User: The target is an endonuclease domain-containing protein from Demequina: MATVAPPIAAVQAFGDLPVSRRGEALFHPLRAGVVSPEDLRDAVEIVPRVRGRKDFLRLLDAVAAGAESWLEAEGMRRVFNTTEFAQLLPQHVLDVDGVRYRADLYDTNTRTVIELDGSQFHDSSPRRVRDLRRDAALASIGILTIRLSYRDVVERPEWCRRTVRAALDARAKRP

The starting design is a 72-residue minibinder: SDDEEEKEELAIKLIKDIPILLKLIAKDIAEFKAKVESGEADAEAKEQFRYTFKFQKDNLEDTIEELEEVLQ

In silico complex, binder last:
């Protein structure tokens, strides 16, 4: 039997994955240069039954529009979208000596922040310095920050889930 | 078959998850409603509600869509 073309394989794989893992099928081949956004759009037209077609097209449209903030927020949400992480508080505000920090996700029980480390679309020295100062400020009041890269969030979601679960469990055991 | 057994296990998990997600949404709504009624729903409270509600709503929608696909 003929080998399935890479864009068609990506569309089919996307439809077979749970929402939390769909980034694996879309973003990895795009970053690797195996497919283009146009290839994927054409492929979604050809595949007759695509589970998550609306979701696939929404993600492609966001990529084409350069919607960095939306893609980052969606990536983080999708990774932790199961009930085992239901205790995580999204967009939680923490106050350290009158300075307010908005955490992407926060676990009250273990006093742990989960942050998306700087966008893959931008990297600057001033932002890195601010992140280090923020992490130190939160640490000064006993709050741990776990930073996940955008690449890992979209391409290695199960690693992110296992890593965060292990960290939260380890902190829960500390007296 | 293994496929049918796997679908049944997934359906059961999704069915268990939906009430939990609904309770989280209901809790978020109730907390915000209380702030509106007490006059404490300032701009920050409204923004926080928007983020939390959207997060939980999108999770619920995904879960429902997965269940619908499994039950076909």
């Amino acid at each position: 039997m003929a080998t399935v073309a890479p864009p068609i394989a990506a569309v089919q794989a996307f439809g077979d994955l749970p929402v939390s893992r769909r980034g694996e099928a879309l973003f990895h081949p795009l970053r690797a240069g195996v497919v283009s956004p146009e290839d994927l759009r054409d492929a979604v037209e050809i595949v007759p039954r695509v589970r998550g077609r609306k979701d696939f097209l929404r993600l492609l449209d966001a990529v084409a529009a350069g919607a960095e903030s939306w893609l980052e927020a969606e990536g983080m949400r999708r990774v932790f979208n199961t009930t085992e992480f239901a205790q995580l508080l999204p967009q939680h505000v923490l106050d350290v000596d009158g300075v307010r920090y908005r955490a992407d996700l926060y676990d009250t029980n273990t006093r742990t922040v989960i942050e998306l480390d700087g966008s893959q679309f931008h990297d600057s020295s001033p932002r890195r310095v601010r992140d280090l100062r923020r992490d130190a400020a939160l640490a000064s009041i006993g709050i741990l920050t776990i930073r996940l890269s955008y690449r890992d969030v979209v391409e290695r979601p199960e690693w992110c889930r296992r890593t965060v679960r292990a960290a939260l469990d380890a902190r829960a055991k500390r007296p | 078959s293994d496929d049918e057994e796997e679908k049944e296990e997934l359906a059961i998990k999704l069915i268990k998850d939906i009430p939990i997600l609904l309770k989280l949404i209901a809790k978020d709504i109730a907390e915000f409603k209380a702030k509106v009624e007490s006059g404490e729903a300032d701009a920050e409270a409204k923004e926080q509600f928007r983020y939390t509600f959207k997060f939980q709503k999108d999770n619920l929608e995904d879960t429902i869509e997965e269940l619908e696909e499994v039950l076909q």

Where do they meet?

Expert: The binder's first helix touches target Thr83 and Ala86. Its second helix runs from target Arg100 and Arg102, across a patch formed by Pro90, Leu105 and Arg77, to Val19 and Arg51. All structures and effects described here come from computational prediction, so real binding may differ.

User: Which direction does binding move if I change binder threonine 52 to glutamate?

Expert: Sharply downward, in the prediction. Thr52, on the second helix, only grazes target Pro90, and with glutamate the binder has no reliable placement. A longer, charged side chain may be hard to accommodate there.

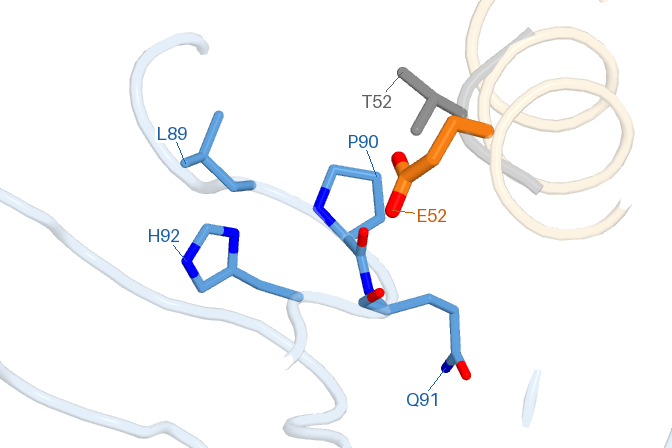
Threonine 52 to glutamate near target Pro90 and Gln91, with the old side chain gray, the new one orange and target residues blue. In every panel, a dashed line is a polar contact in that particular model; only those that persist from model to model count as bonds in the text.

User: True or false: with tyrosine 51 to asparagine, the binder binds less well than the starting design.

Expert: False; it is predicted to bind better. Both side chains rest against target Gln91, so the aromatic ring seems dispensable. Elsewhere, binder Gln48 gains a hydrogen bond to target His92, and binder Glu66 meets target Val19. This variant becomes the reference, the design on which further changes are made and judged.

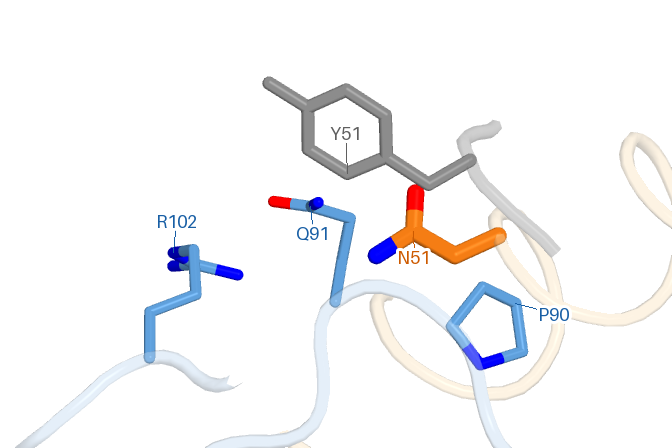
Tyrosine 51 to asparagine, beside target Pro90, Gln91 and Arg102.

User: Does aspartate 62 to glycine leave binding intact?

Expert: No, it severely impairs predicted binding. Binder Asp62 lies against target Val19 and forms a salt bridge with target Arg77. Glycine offers neither interaction and can loosen a helix, either of which could explain why no convincing complex emerges.

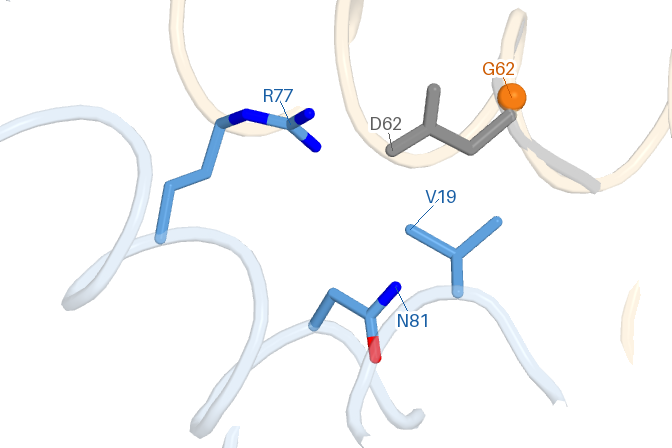
Aspartate 62 to glycine, with target Val19, Arg77 and Asn81.

User: Is phenylalanine 55 to glutamate enhancing, neutral or detrimental for affinity?

Expert: Strongly detrimental, as modelled. The ring, midway along the second helix, sits against target Arg77, Pro90 and Leu105. With glutamate, the binder's position becomes uncertain. Despite the arginine's charge, this patch probably prefers a broad nonpolar surface.

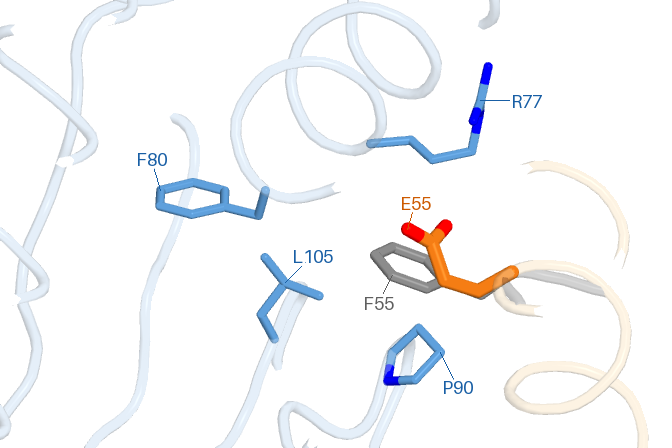
Phenylalanine 55 to glutamate, among target Arg77, Pro90 and Leu105.

User: So if I change glutamate 65 to arginine, does binding go down?

Expert: Yes, predicted binding drops steeply, leaving no dependable bound arrangement. Binder Glu65 only brushes target Lys54 and Arg58, but both are positive, so an arginine may be repelled.

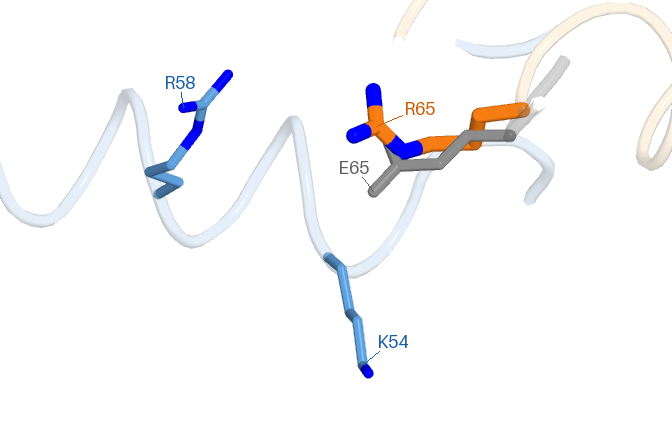
Glutamate 65 to arginine, near target Lys54 and Arg58.

User: Which way does binding move with leucine 24 to isoleucine?

Expert: Upward, by the prediction. Either side chain on the first helix rests on target Ala86, while binder Glu44 loses its salt bridge to target Arg100, so the contacts do not explain the gain. Ile24 joins Asn51 in the reference.

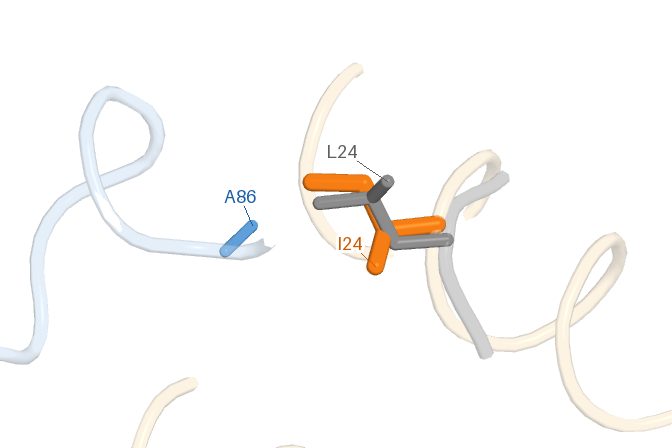
Leucine 24 to isoleucine, beside target Ala86.

User: True or false: with glutamine 48 to lysine, the binder no longer binds as well as the reference.

Expert: True, it is expected to bind far less well. Binder Gln48 hydrogen-bonds to the backbone of target Pro90 and to target His92, which it also leans on. Lysine keeps no consistent contact. An amide can both donate and accept hydrogen bonds, which probably suits this strand better than lysine's donor-only tip.

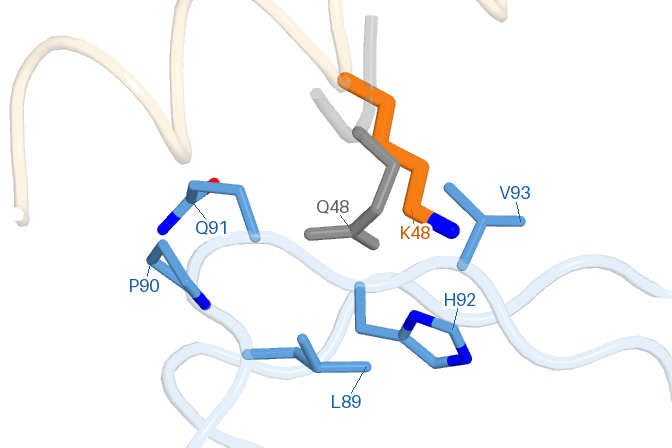
Glutamine 48 to lysine, alongside target Pro90, Gln91 and His92.

User: Does binding survive glutamate 66 to isoleucine?

Expert: No, computed binding suffers badly. Binder Glu66 touches target Val19 and hydrogen-bonds to its backbone. Isoleucine's side chain cannot make that bond, which may be why the binder finds no clear seat.

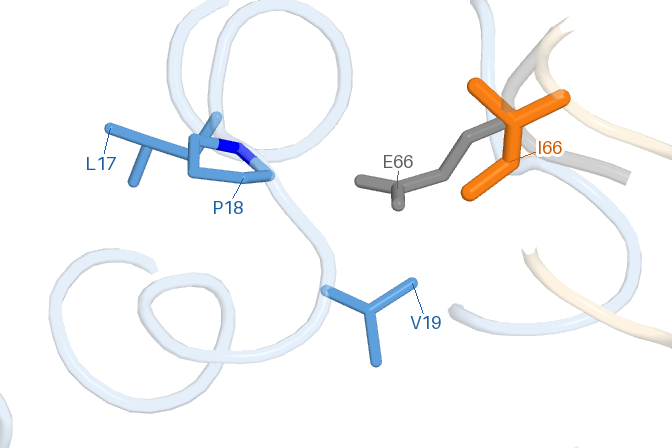
Glutamate 66 to isoleucine, near target Pro18 and Val19.

User: Classify this combination as enhancing, neutral or detrimental: asparagine 51 to lysine, phenylalanine 55 to tyrosine and aspartate 62 to glutamate.

Expert: Highly detrimental to predicted affinity, with no trustworthy complex. In the reference, Asn51 touches target Pro90 and Gln91, Phe55 covers the patch around target Leu105, and Asp62 pairs with target Arg77. An added positive charge, a hydroxyl or a longer acid could each disturb the fit, but their effects cannot be separated.

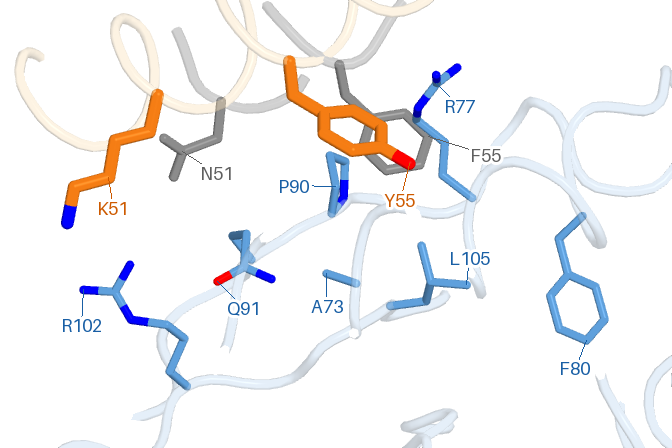
Phenylalanine 55 to tyrosine and asparagine 51 to lysine, with target Arg77, Pro90, Gln91 and Leu105.

User: If I introduce isoleucine 24 to threonine, aspartate 58 to glutamate and asparagine 59 to serine, does binding go down?

Expert: Yes, modelled binding falls a long way, and the binder cannot be placed with confidence. Beforehand, binder Ile24 touches target Ala86, binder Asp58 and Asn59 both hydrogen-bond to target Arg77, and Asn59 also meets target Asn81. Disturbing the arginine's partners is a plausible cause, though no single change can be blamed.

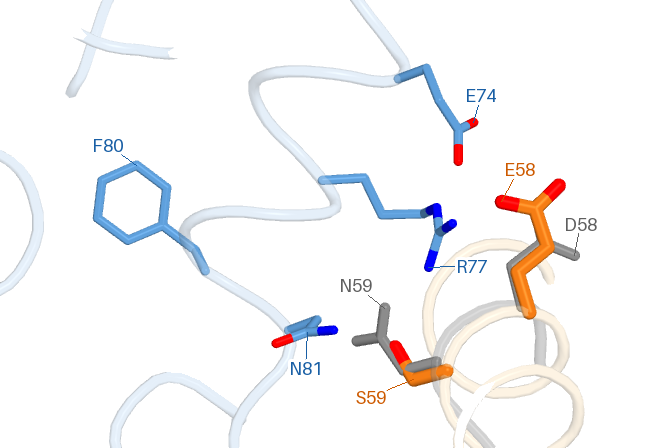
Asparagine 59 to serine and aspartate 58 to glutamate, near target Glu74, Arg77 and Asn81.

User: Where does binding go with phenylalanine 55 to tryptophan, threonine 63 to asparagine and glutamate 66 to aspartate?

Expert: Strongly upward, according to the prediction. Trp55 presents a larger ring to the same target residues, Arg77, Pro90 and Leu105. Asn63 hydrogen-bonds to the backbone of target Asn81, whereas Thr63 has no lasting contact. Asp66 keeps the backbone bond to target Val19, and its packing shifts to target Pro18.

Elsewhere, binder Asp17 and Asp62 gain hydrogen bonds to target Thr83 and Asn81, respectively, and binder Glu65 pairs with target Arg22. Some contacts fade, including binder Ile24 with target Ala86 and binder Glu47 with target Arg102. The credit belongs to the combination, and all three changes enter the reference.

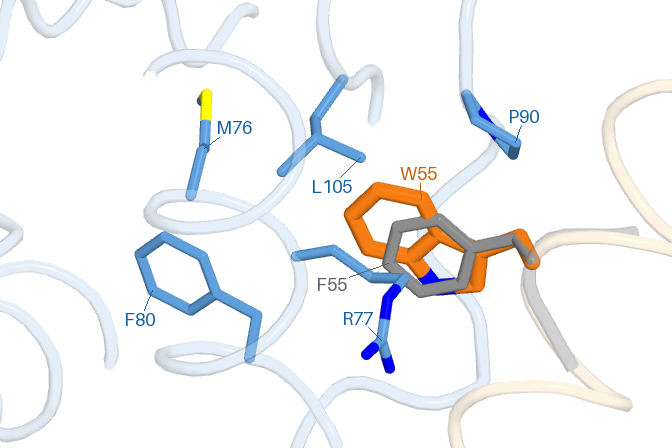
Phenylalanine 55 to tryptophan, among target Arg77, Phe80, Pro90 and Leu105.

User: True or false: asparagine 63 to valine weakens binding relative to the reference.

Expert: True, predicted binding is much weaker, and no settled complex appears. Valine's side chain cannot replace the hydrogen bond to the backbone of target Asn81, which suggests that the amide matters in this design.

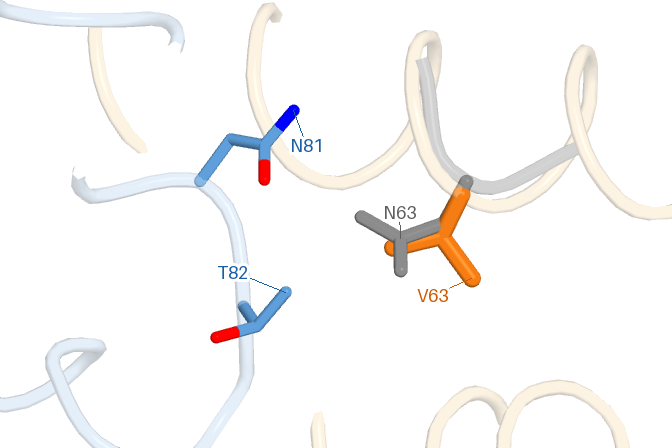
Asparagine 63 to valine, beside target Asn81 and Thr82.

User: Does isoleucine 24 to methionine leave binding intact?

Expert: Yes, computed binding is essentially untouched. Ile24 now only skims target Ala86, and the longer methionine restores that packing without evident benefit. The reference keeps isoleucine.

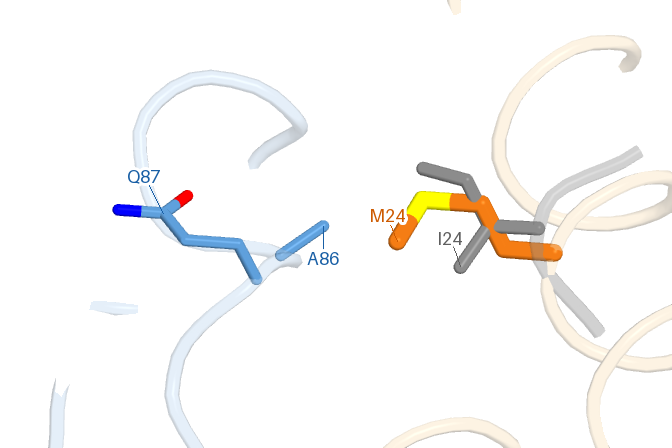
Isoleucine 24 to methionine, near target Ala86 and Gln87.

User: How would you classify glutamate 44 to serine, tryptophan 55 to arginine and glutamate 69 to serine together?

Expert: Very detrimental in the prediction, with no credible docking. The serines remove salt bridges at opposite ends of the second helix, from Glu44 to target Arg100 and from Glu69 to target Arg51. Arginine replaces the central ring with a positive charge beside target Arg77. Any of these could contribute.

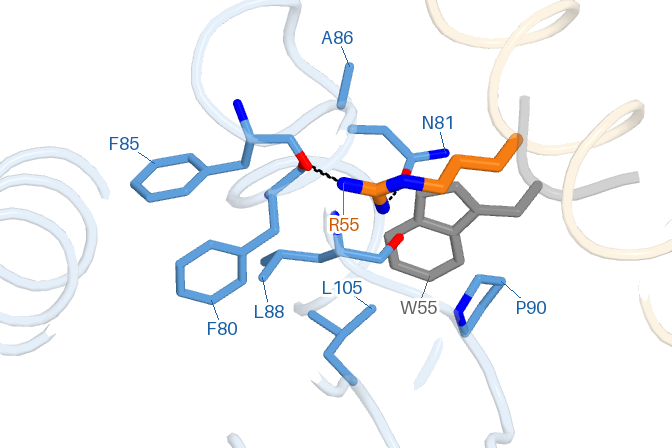
Tryptophan 55 to arginine, with target Phe80, Pro90 and Leu105.

User: So if I change lysine 13 to arginine, does binding go down?

Expert: Yes, it is expected to drop greatly. Lys13, on the first helix, forms a salt bridge with target Glu84, whereas arginine merely grazes target Thr82. Binder Asp62 gains salt bridges to target Arg58 and Arg78, but the second helix loses contacts with target Pro18, Val19 and Arg22. The interface seems to shift even though the charge is conserved.

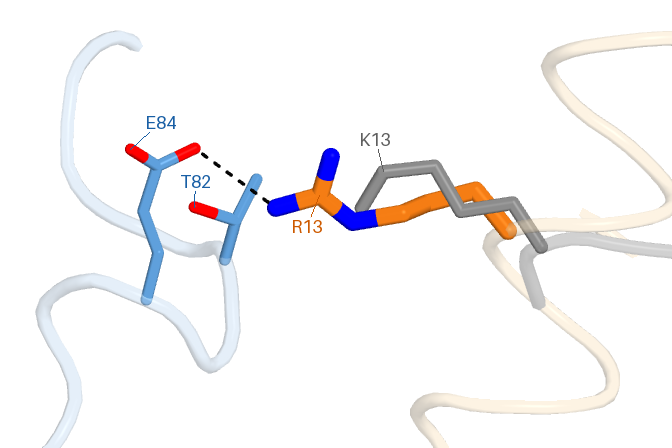
Lysine 13 to arginine, near target Thr82 and Glu84.

User: Which direction does binding take with glutamate 47 to aspartate?

Expert: Neither; predicted binding stays about flat. Binder Glu47 hardly reaches target Arg102, while aspartate forms a salt bridge with it. The cost of shedding water may offset that attraction. The reference keeps glutamate.

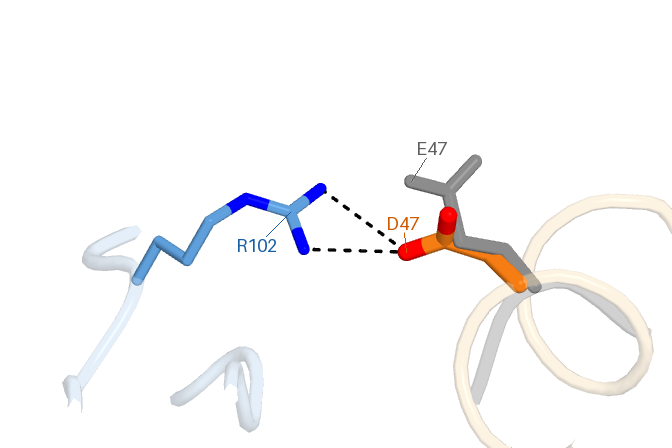
Glutamate 47 to aspartate, beside target Arg102.

User: True or false: with glutamate 44 to tyrosine, the binder no longer matches the reference.

Expert: False; it is predicted to bind about as well. Tyrosine trades the salt bridge with target Arg100 for packing against target Val93. Binder Glu47 regains its pairing with target Arg102, while binder Gln48 loses its hydrogen bond to target His92. These exchanges appear to cancel, and the reference stays as it is.

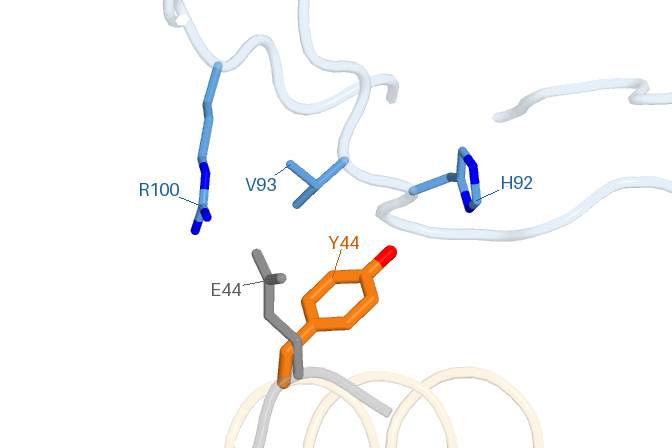
Glutamate 44 to tyrosine, near target His92, Val93 and Arg100.

User: Which design comes out best overall?

Expert: The one combining leucine 24 to isoleucine, tyrosine 51 to asparagine, phenylalanine 55 to tryptophan, threonine 63 to asparagine and glutamate 66 to aspartate. Its interface is modelled with confidence, and its predicted binding is far better than the starting design's.

Its sequence is: SDDEEEKEELAIKLIKDIPILLKIIAKDIAEFKAKVESGEADAEAKEQFRNTFKWQKDNLEDNIEDLEEVLQ

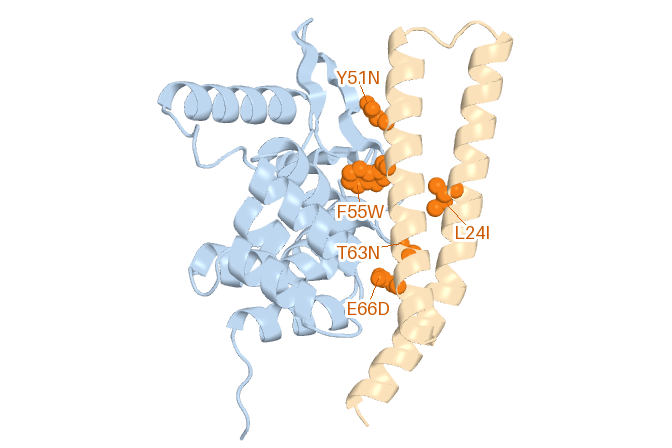
The whole final complex, with the target pale blue, the binder pale orange and side chains that differ from the start as orange spheres.

User: What does this target want from a binder?

Expert: The predictions favor a large, mostly nonpolar aromatic ring at binder position 55, against target Arg77, Pro90 and Leu105. Around it, they favor polar side chains that bond to the target's backbone: Gln48 to target Pro90, Asn63 to target Asn81, and an acid at 66 to target Val19. Binder Asp58, Asn59 and Asp62 surround target Arg77, while binder Lys13 and Glu65 pair with target Glu84 and Arg22, respectively. Asparagine is preferred to tyrosine at 51.

There is some latitude at binder position 24, where isoleucine or methionine serves, and at 44 and 47, where gaining or losing a salt bridge makes little predicted difference.

The predictions argue against glutamate at binder positions 52 or 55, positive charge at 48 or 65, glycine at 62, and branched nonpolar side chains at 63 or 66. Even arginine for lysine at 13 fares poorly, so side-chain shape appears to matter along with charge.